# An antibody Fv against an HNH domain-containing protein

The target is an HNH domain-containing protein from Pseudomonadota: MSQSFLPPDTPQFRRLWEAQEGLCALCGKPMPASRAEMDHATLWKKWRPTYDHIIALARGGPDHESNLQLAHALCNKRKGMG

The starting Fv, with VH and VL each numbered sequentially: VH: QVQLQESGPGLVKPSETLSLTCTVSGFSLSGYLLHWVRQAPGKGLEWLGVISDSGSAYYNTPFTSRLTISVDTSKNQFSLKLSSVTAADTAVYYCARSTLSSLDHWGQGTLVTVSS VL: EIVLTQSPDFQSVTPKEKVTITCRASQSVWRQFHWYQQKPDQSPKLLIKHANRLQSGIPSRFSGSGSGTDFTLTINSLEAEDAATYYCQQSLNGLATFGQGTKLEIK

Backbone model:
């Protein structure tokens, strides 16, 4: 299985993941911890954890860990659409 | 151990600038955002704005022309300046910190009265 | 421009009863939604974060539910110390809007 589908293994990612108990900040449902938890790549791309700026950079939000949360890729995209 | 404390003059004259300081301790600034919230007597809570330890601030829309929030990390202090005040700005002013957007610790608040 | 509307504005309640407070958002705030308690002459205190997560140190008689636009705070078996004003708050996109408050008094 390709490692290119794994989430970042950084201290920042792990801190957010732990603080959120592995749950999406937007919808509150579990995020997969690795590609292996999804049946195929399309599901992984949809549900994988992604960084979300709490206050958007375009609105002057800081590009800083205190302004980050984790959300499903799809939830993050849908928040941006509406 | 986490502490936030507001301080500043309790009385401000109309048309002048309201200035407050929030002094914080018991946590690392780099992990949190600081918010200012006010409450007029007998009224609800009104969010004013938020700042990071890097000094990036974001303000509630009605206040963008009058409000400045700043930080001095060497003193663990956040400041609020609200210009051109009127009686409508009479309120208890709170500072509060957030992680993941919830305001988990609040200061005790300080009453500021705008009066002639 | 998100408006939060709480219901009721005021409620007189009996100890040991179950109390339900609602808050409706004018548009979806997902689960970026929190509840606060404010006792007279005190600062607000976080009760529930992200719709249903109990804050550390808050008694288990408090619970929250909902997502999107409709949210509920429940107090199971009300105690006298729960007489307070309760505020809902949304935090979508880092913005903050509070509801108008719900005042609970003990009969």
């Amino acid at each position: 299985m390709s490692q290119s589908f794994l989430p970042p293994d950084t201290p920042q990612f792990r801190r957010l993941w732990e603080a959120q108990e592995g749950l999406c900040a937007l919808c509150g449902k579990p995020m997969p911890a690795s590609r292996a938890e999804m049946d195929h790549a399309t599901l992984w791309k949809k549900w994988r954890p992604t960084y979300d700026h709490i206050i958007a950079l375009a609105r002057g939000g800081p590009d800083h860990e205190s302004n980050l949360q984790l959300a499903h890729a799809l939830c993050n995209k849908r928040k941006g659409m509406g | 151990q986490v502490q936030l404390q507001e301080s500043g003059p309790g009385l401000v004259k109309p048309s002048e600038t309201l200035s407050l300081t929030c002094t914080v301790s018991g946590f690392s600034l780099s992990g949190y955002l600081l918010h200012w919230v006010r409450q007029a007597p007998g009224k609800g809570l009104e969010w004013l704005g938020v700042i990071s330890d890097s000094g990036s601030a974001y303000y509630n829309t009605p206040f963008t022309s009058r409000l400045t929030i700043s930080v001095d990390t060497s003193k663990n202090q956040f400041s609020l300046k609200l210009s051109s005040v009127t009686a409508a700005d009479t309120a208890v002013y709170y500072c509060a910190r957030s992680t993941l957007s919830s305001l988990d610790h609040w200061g005790q608040g300080t009453l500021v009265t705008v009066s002639s | 421009e998100i408006v939060l509307t709480q219901s009721p504005d005021f409620q007189s309640v009996t100890p040991k009863e179950k109390v339900t407070i609602t808050c409706r958002a004018s548009q979806s705030v997902w689960r970026q939604f929190h509840w606060y308690q404010q006792k007279p002459d005190q600062s607000p205190k976080l009760l529930i974060k992200h719709a249903n997560r109990l804050q550390s140190g808050i008694p288990s008689r408090f619970s929250g539910s909902g997502s999107g636009t409709d949210f509920t705070l429940t107090i199971n078996s009300l105690e006298a110390e729960d007489a307070a004003t309760y505020y809902c708050q949304q935090s979508l996109n880092g913005l903050a809007t509070f509801g108008q408050g719900t005042k609970l008094e003990i009969k």

All structures and binding changes here come from computed predictions and their scoring, not from experiments.

## The light-chain loops and their VH neighbours

The first variant combines VH Ser101Thr with VL Trp30Leu, and predicted binding is reduced. In the starting design, which is our template, VH Ser101 only grazes target Ile54 and Gln69, while VL Trp30 in CDR-L1 lies against target Leu26, Cys27, Cys75 and Arg78. The variant cannot be placed reliably on the target. Leucine may be too small to replace the broad indole ring, but the two changes cannot be separated.

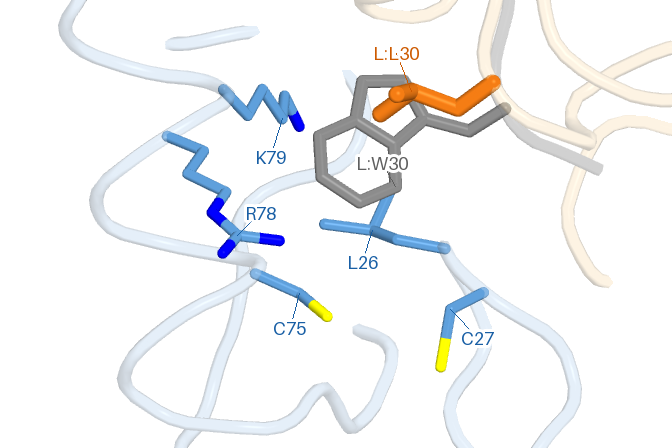
VL Trp30Leu, with the old side chain in gray, the new one in orange, and target Leu26, Cys27, Cys75, Arg78 and Lys79 in blue. Only one of the repeated predictions is pictured each time, with dashes for its possible hydrogen bonds; the text follows the consensus of the predictions, so the two can differ.

With VH Asp53Ser and VL Leu95Glu, predicted binding is improved. VH residue 53 makes only marginal contact with target His64 in either form. In CDR-L3, VL Leu95 hardly reaches target Arg59, whereas glutamate forms a salt bridge with it. This pairing of opposite charges is the likelier source of the gain, though neither change is tested alone. Both enter the template.

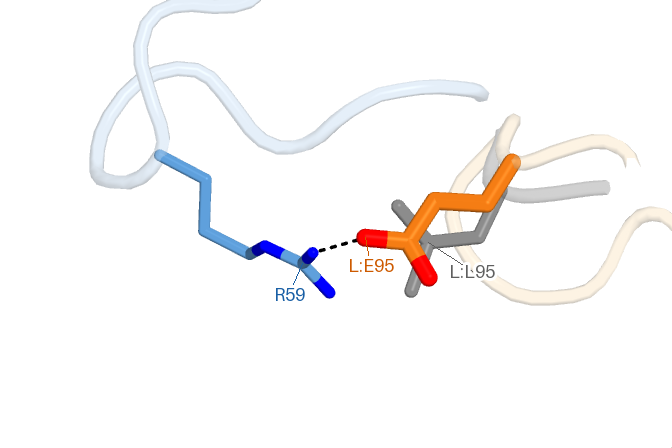
VL Leu95Glu beside target Arg59.

VL Gln32Asp is expected to reduce affinity sharply. The glutamine hydrogen-bonds to the backbone of target Ala25, and with aspartate the complex has no dependable predicted arrangement. Aspartate is shorter, negatively charged and unable to donate a hydrogen bond from its side chain, so it probably cannot serve the same backbone partner.

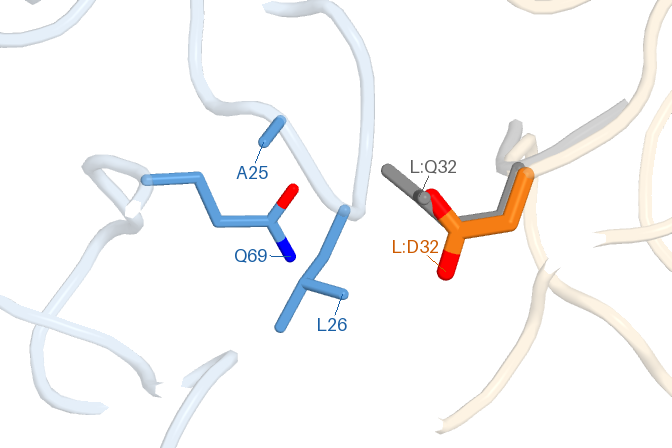
VL Gln32Asp with target Ala25, Leu26 and Gln69.

## Around CDR-H2

The variant carrying VH Tyr58Asp and VH Leu100Thr is far inferior by the score. In the template, VH Tyr58 in CDR-H2 rests on target Ile55 and Arg59 and hydrogen-bonds to that arginine, while VH Leu100 in CDR-H3 fits against target Ala19, Gln20 and Gln69. No trustworthy binding mode emerges for the variant. Both changes put a small polar group in place of a larger packing surface, and either could be responsible.

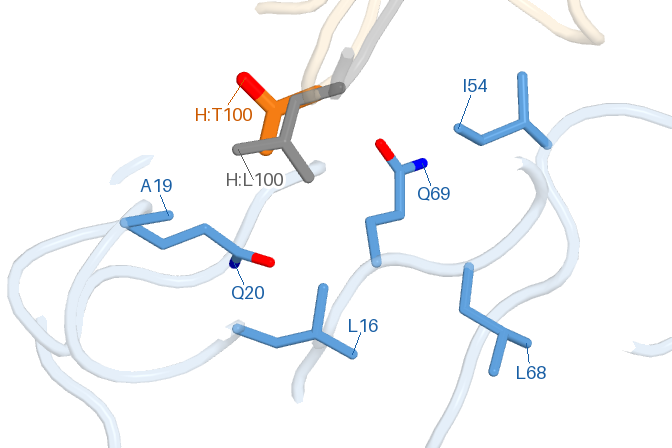
VH Leu100Thr among target Leu16, Ala19, Gln20, Ile54, Leu68 and Gln69.

Pairing VH Tyr58Gln with VL Trp30Tyr reduces predicted binding. VH Gln58 loses target Arg59 and only brushes Ile55. VL Tyr30 meets target Leu26 and Lys79 but gives up Cys27, Cys75 and Arg78. Packing thins at both sites, so the loss cannot be assigned to just one.

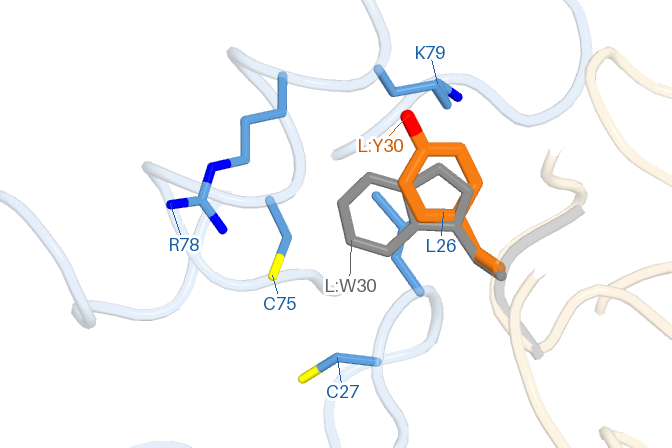
VL Trp30Tyr with target Leu26, Cys27, Cys75, Arg78 and Lys79.

VH Ala57Ser leaves predicted binding essentially unchanged. Alanine and serine alike sit at the edge of contact with target Gly60, and the added hydroxyl appears to find no partner. The template keeps alanine.

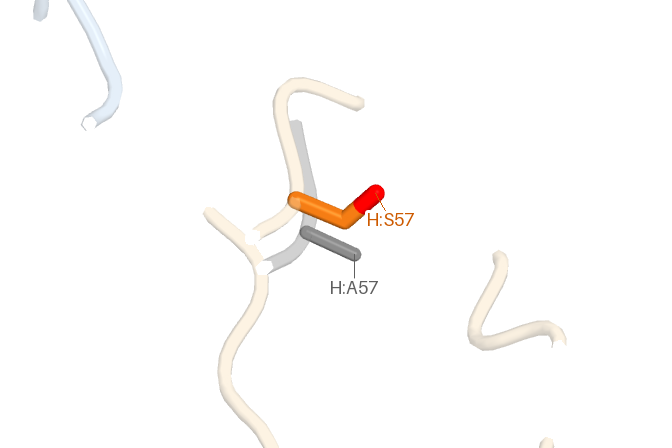
VH Ala57Ser, with no target residue near enough to be drawn.

VH Ser56Gly is expected to enhance affinity. Serine lies against target Pro62, which glycine scarcely touches, but nearby VH Ser54 now settles against target His64. A plausible reading is that glycine, with its greater backbone freedom, lets CDR-H2 adjust its fit, so that removing a side chain benefits a neighbour. The change is carried forward.

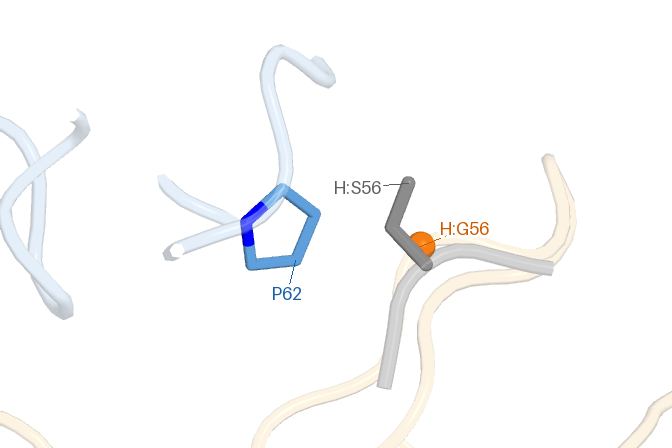
VH Ser56Gly next to target Pro62.

When VH Tyr58His is combined with VL Arg31Tyr, predicted binding stays about level. The histidine holds on to target Ile55 but not Arg59, and VH Ser54 loses its packing with target His64. VL Tyr31 keeps the main-chain hydrogen bond to target Leu26 and extends its packing from Cys27 to Leu26 and Gly28 as well. A gain in VL may offset a loss in VH, or both changes may be nearly neutral. Neither is kept.

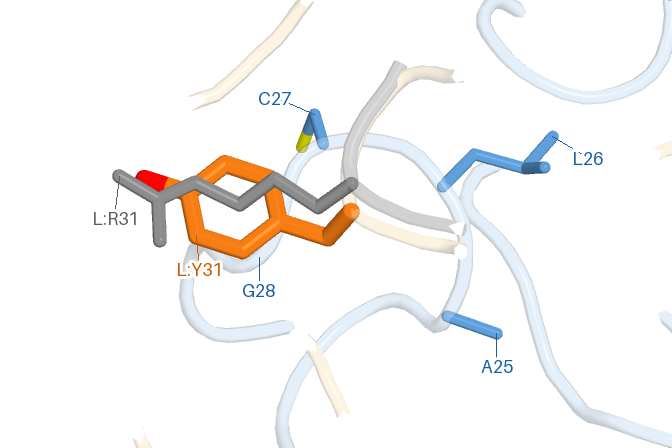
VL Arg31Tyr along target Ala25, Leu26, Cys27 and Gly28.

## The light-chain face and CDR-H3

VL Leu92Asp together with VL Asn93Tyr greatly reduces predicted binding. VL Leu92 leans on target Lys79, whereas aspartate finds no lasting contact, despite a charge that could pair with lysine. VL Tyr93 presses against target Arg59, which asparagine only skimmed. Elsewhere, VH Val50 gains contact with target Ile55, and VL Gln32 trades its hydrogen bond to the target Ala25 backbone for one to Gln69. The lost leucine packing and backbone bond may outweigh these additions, although neither change is isolated.

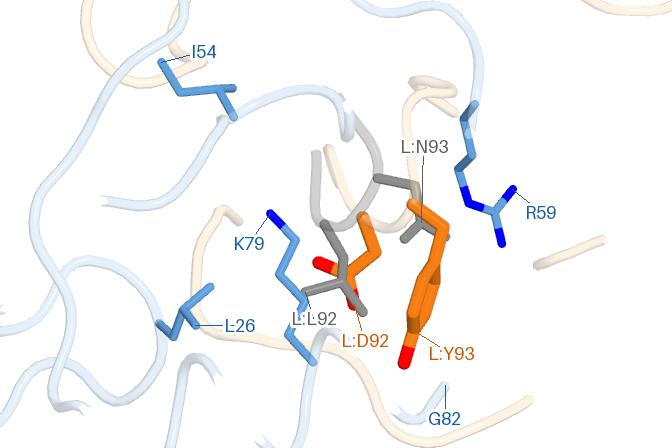
VL Leu92Asp and VL Asn93Tyr with target Leu26, Ile54, Arg59, Lys79 and Gly82.

On its own, VL Trp30Tyr is inferior to the template by the score. Tyrosine retains target Leu26 but no longer covers Cys27, Cys75 or Arg78. An aromatic ring as such seems insufficient here: the larger, fused rings of tryptophan probably help by spanning both the target's loop and the adjacent helix.

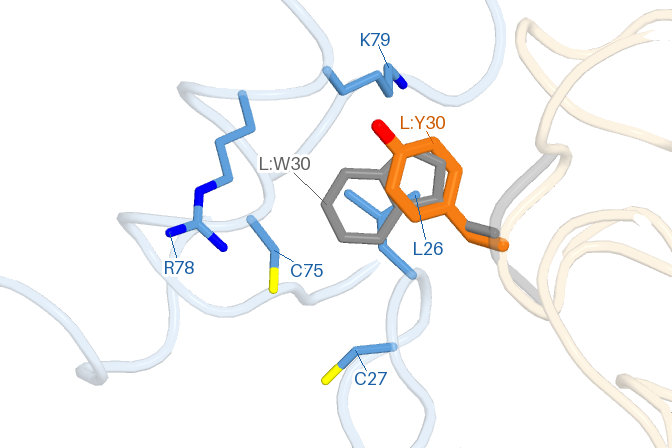
VL Trp30Tyr facing target Leu26, Cys27, Cys75, Arg78 and Lys79.

Predicted binding falls with VH Leu100Glu. Glutamate still lies against target Ala19 and Gln20 and adds a hydrogen bond to the Gln20 backbone, but it loses target Gln69. A hydrogen bond that the template makes between VH Ser53 and target His64 also disappears. The new bond probably fails to repay the lost contacts and the cost of drawing a charged group away from water.

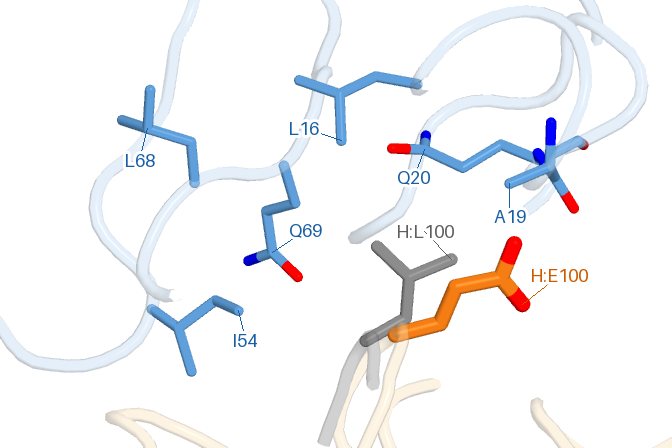
VH Leu100Glu among target Leu16, Ala19, Gln20, Ile54, Leu68 and Gln69.

A variant with VH Ser54Gly and VL Gln32Arg is expected to have reduced affinity. The glycine largely gives up the serine's contact with target His64. VL Arg32 preserves the hydrogen bond to the target Ala25 backbone, adds one to Gln69, and lies along Ala25 and Leu26. These richer contacts do not explain the decline, which could reflect the VH change or the cost of confining a charged arginine.

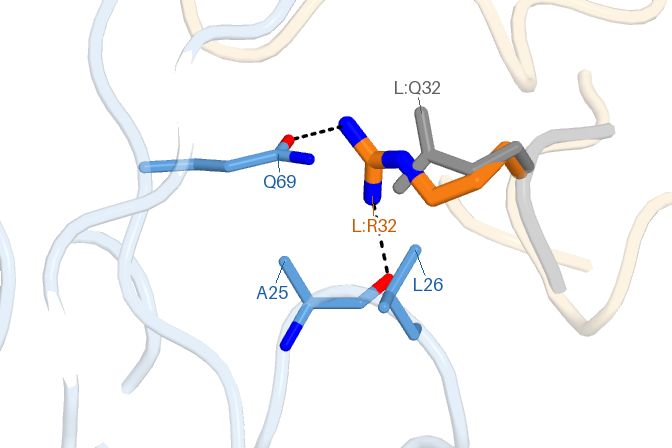
VL Gln32Arg with target Ala25, Leu26 and Gln69.

VH Leu100Ile plus VL Arg53His is inferior by the score. Isoleucine keeps target Gln20 but loses Ala19 and Gln69, perhaps because it branches closer to the backbone than leucine does. In CDR-L2, VL Arg53 forms a salt bridge with target Glu21, which the shorter, mostly neutral histidine hardly reaches. Either loss could account for the result.

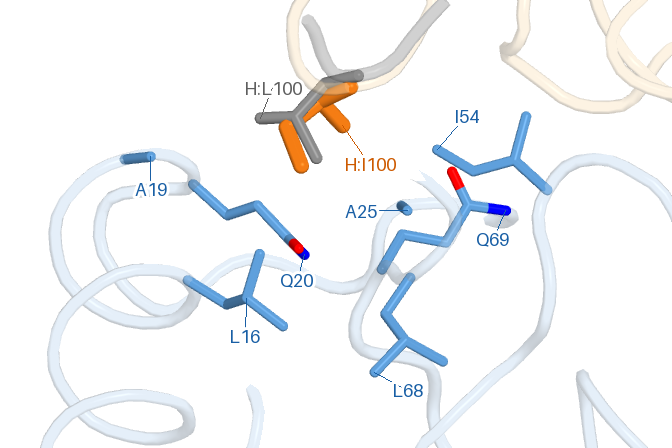
VH Leu100Ile among target Leu16, Ala19, Gln20, Ala25, Ile54, Leu68 and Gln69.

## The target loops around Cys27 and Ile55

VL Arg31Val improves predicted binding. The main-chain hydrogen bond to target Leu26 survives, and where arginine packed only against Cys27, valine fits against Leu26, Cys27 and Gly28. Neighbouring VL Gln32 also gains a hydrogen bond to target Gln69. A compact nonpolar side chain seems to suit this uncharged stretch of the target, and valine joins the template.

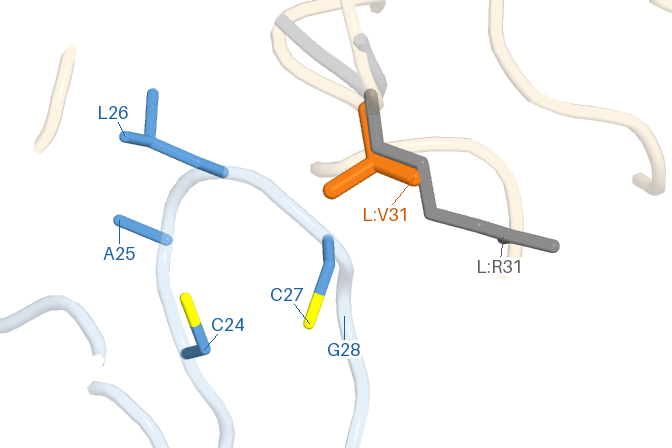
VL Arg31Val along target Cys24, Ala25, Leu26, Cys27 and Gly28.

With VL Trp30Tyr and VL Ala96Trp, predicted binding is about the same. VL Tyr30 keeps only Leu26 of the target patch that tryptophan covered. VL Trp96 lightly touches target Ile54 and Ile55, where alanine had no consistent contact. VH Leu33, Val50 and Tyr58 gain packing with target Asn67, Ile55 and Gly60, respectively. Meanwhile, target Arg59 loses its bonds to VH Tyr58 and VL Glu95, and target Ile54 its main-chain bond to VL Gly94. Since VL Trp30Tyr alone was unfavorable on an earlier template, the added packing may be compensating. The template stays as it is.

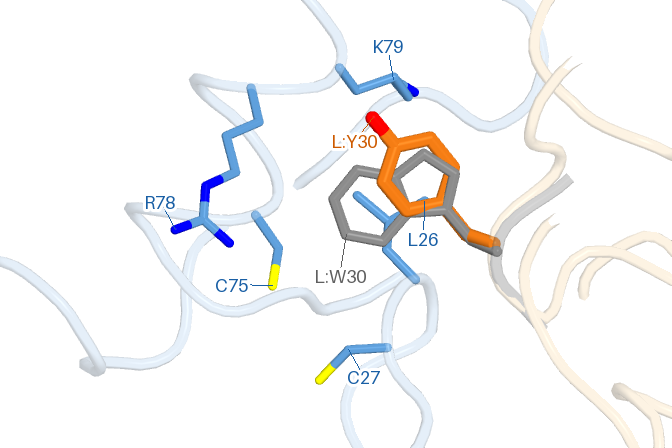
VL Trp30Tyr beside target Leu26, Cys27, Cys75, Arg78 and Lys79.

VL Gly94Glu is expected to reduce affinity. The glycine's main-chain hydrogen bond to target Ile54 gives way to packing and a salt bridge between the new glutamate and target Arg59. That arginine loses its salt bridge to VL Glu95 and its hydrogen bond to VH Tyr58, which gains contact with target Gly60. The added acid appears to compete for a partner that is already engaged, at the price of a backbone bond.

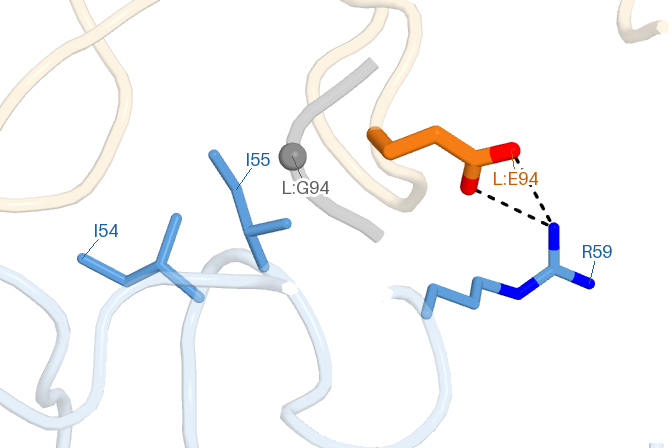
VL Gly94Glu with target Ile54, Ile55 and Arg59.

VH Tyr58Met makes no appreciable difference to predicted binding. Methionine maintains packing with target Ile55 while losing both the packing and the hydrogen bond to Arg59. This suggests that covering Ile55 is the main job of the position, in keeping with the histidine variant, which also retained that contact. Tyrosine remains in the template.

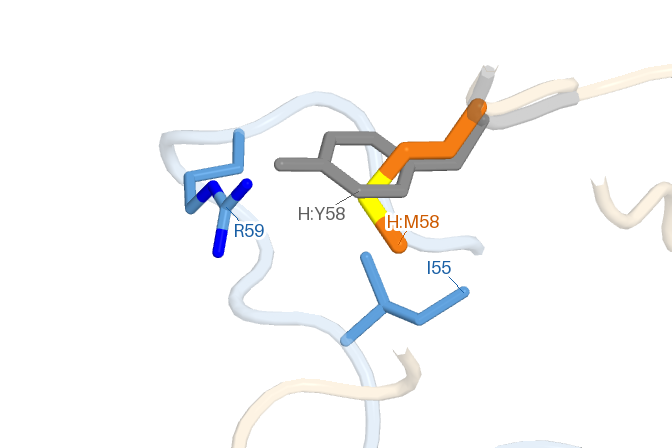
VH Tyr58Met beside target Ile55 and Arg59.

## The interface as a whole

The best design carries VH Asp53Ser, VH Ser56Gly, VL Arg31Val and VL Leu95Glu. It is far superior to the starting Fv by the score, and its interface is predicted with confidence.

Its sequence: VH: QVQLQESGPGLVKPSETLSLTCTVSGFSLSGYLLHWVRQAPGKGLEWLGVISSSGGAYYNTPFTSRLTISVDTSKNQFSLKLSSVTAADTAVYYCARSTLSSLDHWGQGTLVTVSS VL: EIVLTQSPDFQSVTPKEKVTITCRASQSVWVQFHWYQQKPDQSPKLLIKHANRLQSGIPSRFSGSGSGTDFTLTINSLEAEDAATYYCQQSLNGEATFGQGTKLEIK

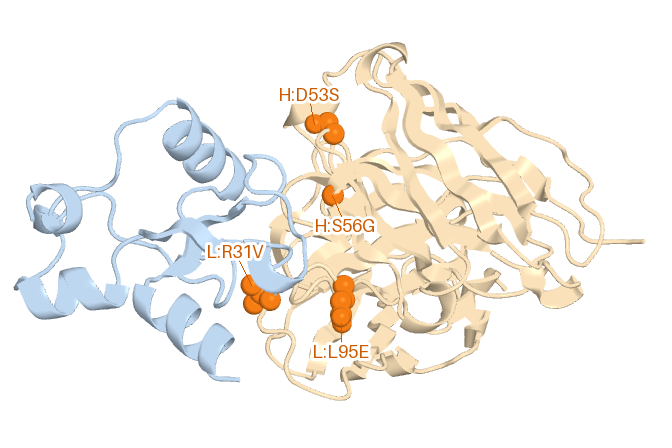
The final complex, with the target in pale blue, the binder in pale orange and the side chains that differ from the start as orange spheres.

Against this target, the predictions favor a CDR-L1 fitted closely to the loop from target Ala25 to Gly28. That means a broad tryptophan at VL 30, a compact nonpolar valine at VL 31, and a glutamine at VL 32 that hydrogen-bonds to the target Ala25 backbone and to Gln69. In the heavy chain, they favor leucine at VH 100 against target Ala19, Gln20 and Gln69, glycine at VH 56, and a side chain at VH 58 that covers target Ile55, such as tyrosine or methionine.

Charge appears most useful where it has a partner of its own, as with VL Glu95 and target Arg59, or VL Arg53 and target Glu21. The evidence for these pairs, and for VL Leu92 against target Lys79, comes from combined changes and is less certain.

The predictions argue against shrinking VL Trp30 without compensation, placing an acid at VL 32 or VH 100, and replacing VL Gly94 with a competing glutamate. They generally favor preserving the main-chain hydrogen bonds to target Leu26 and Ile54 along with the packing around them, since a new contact can cost more than it brings.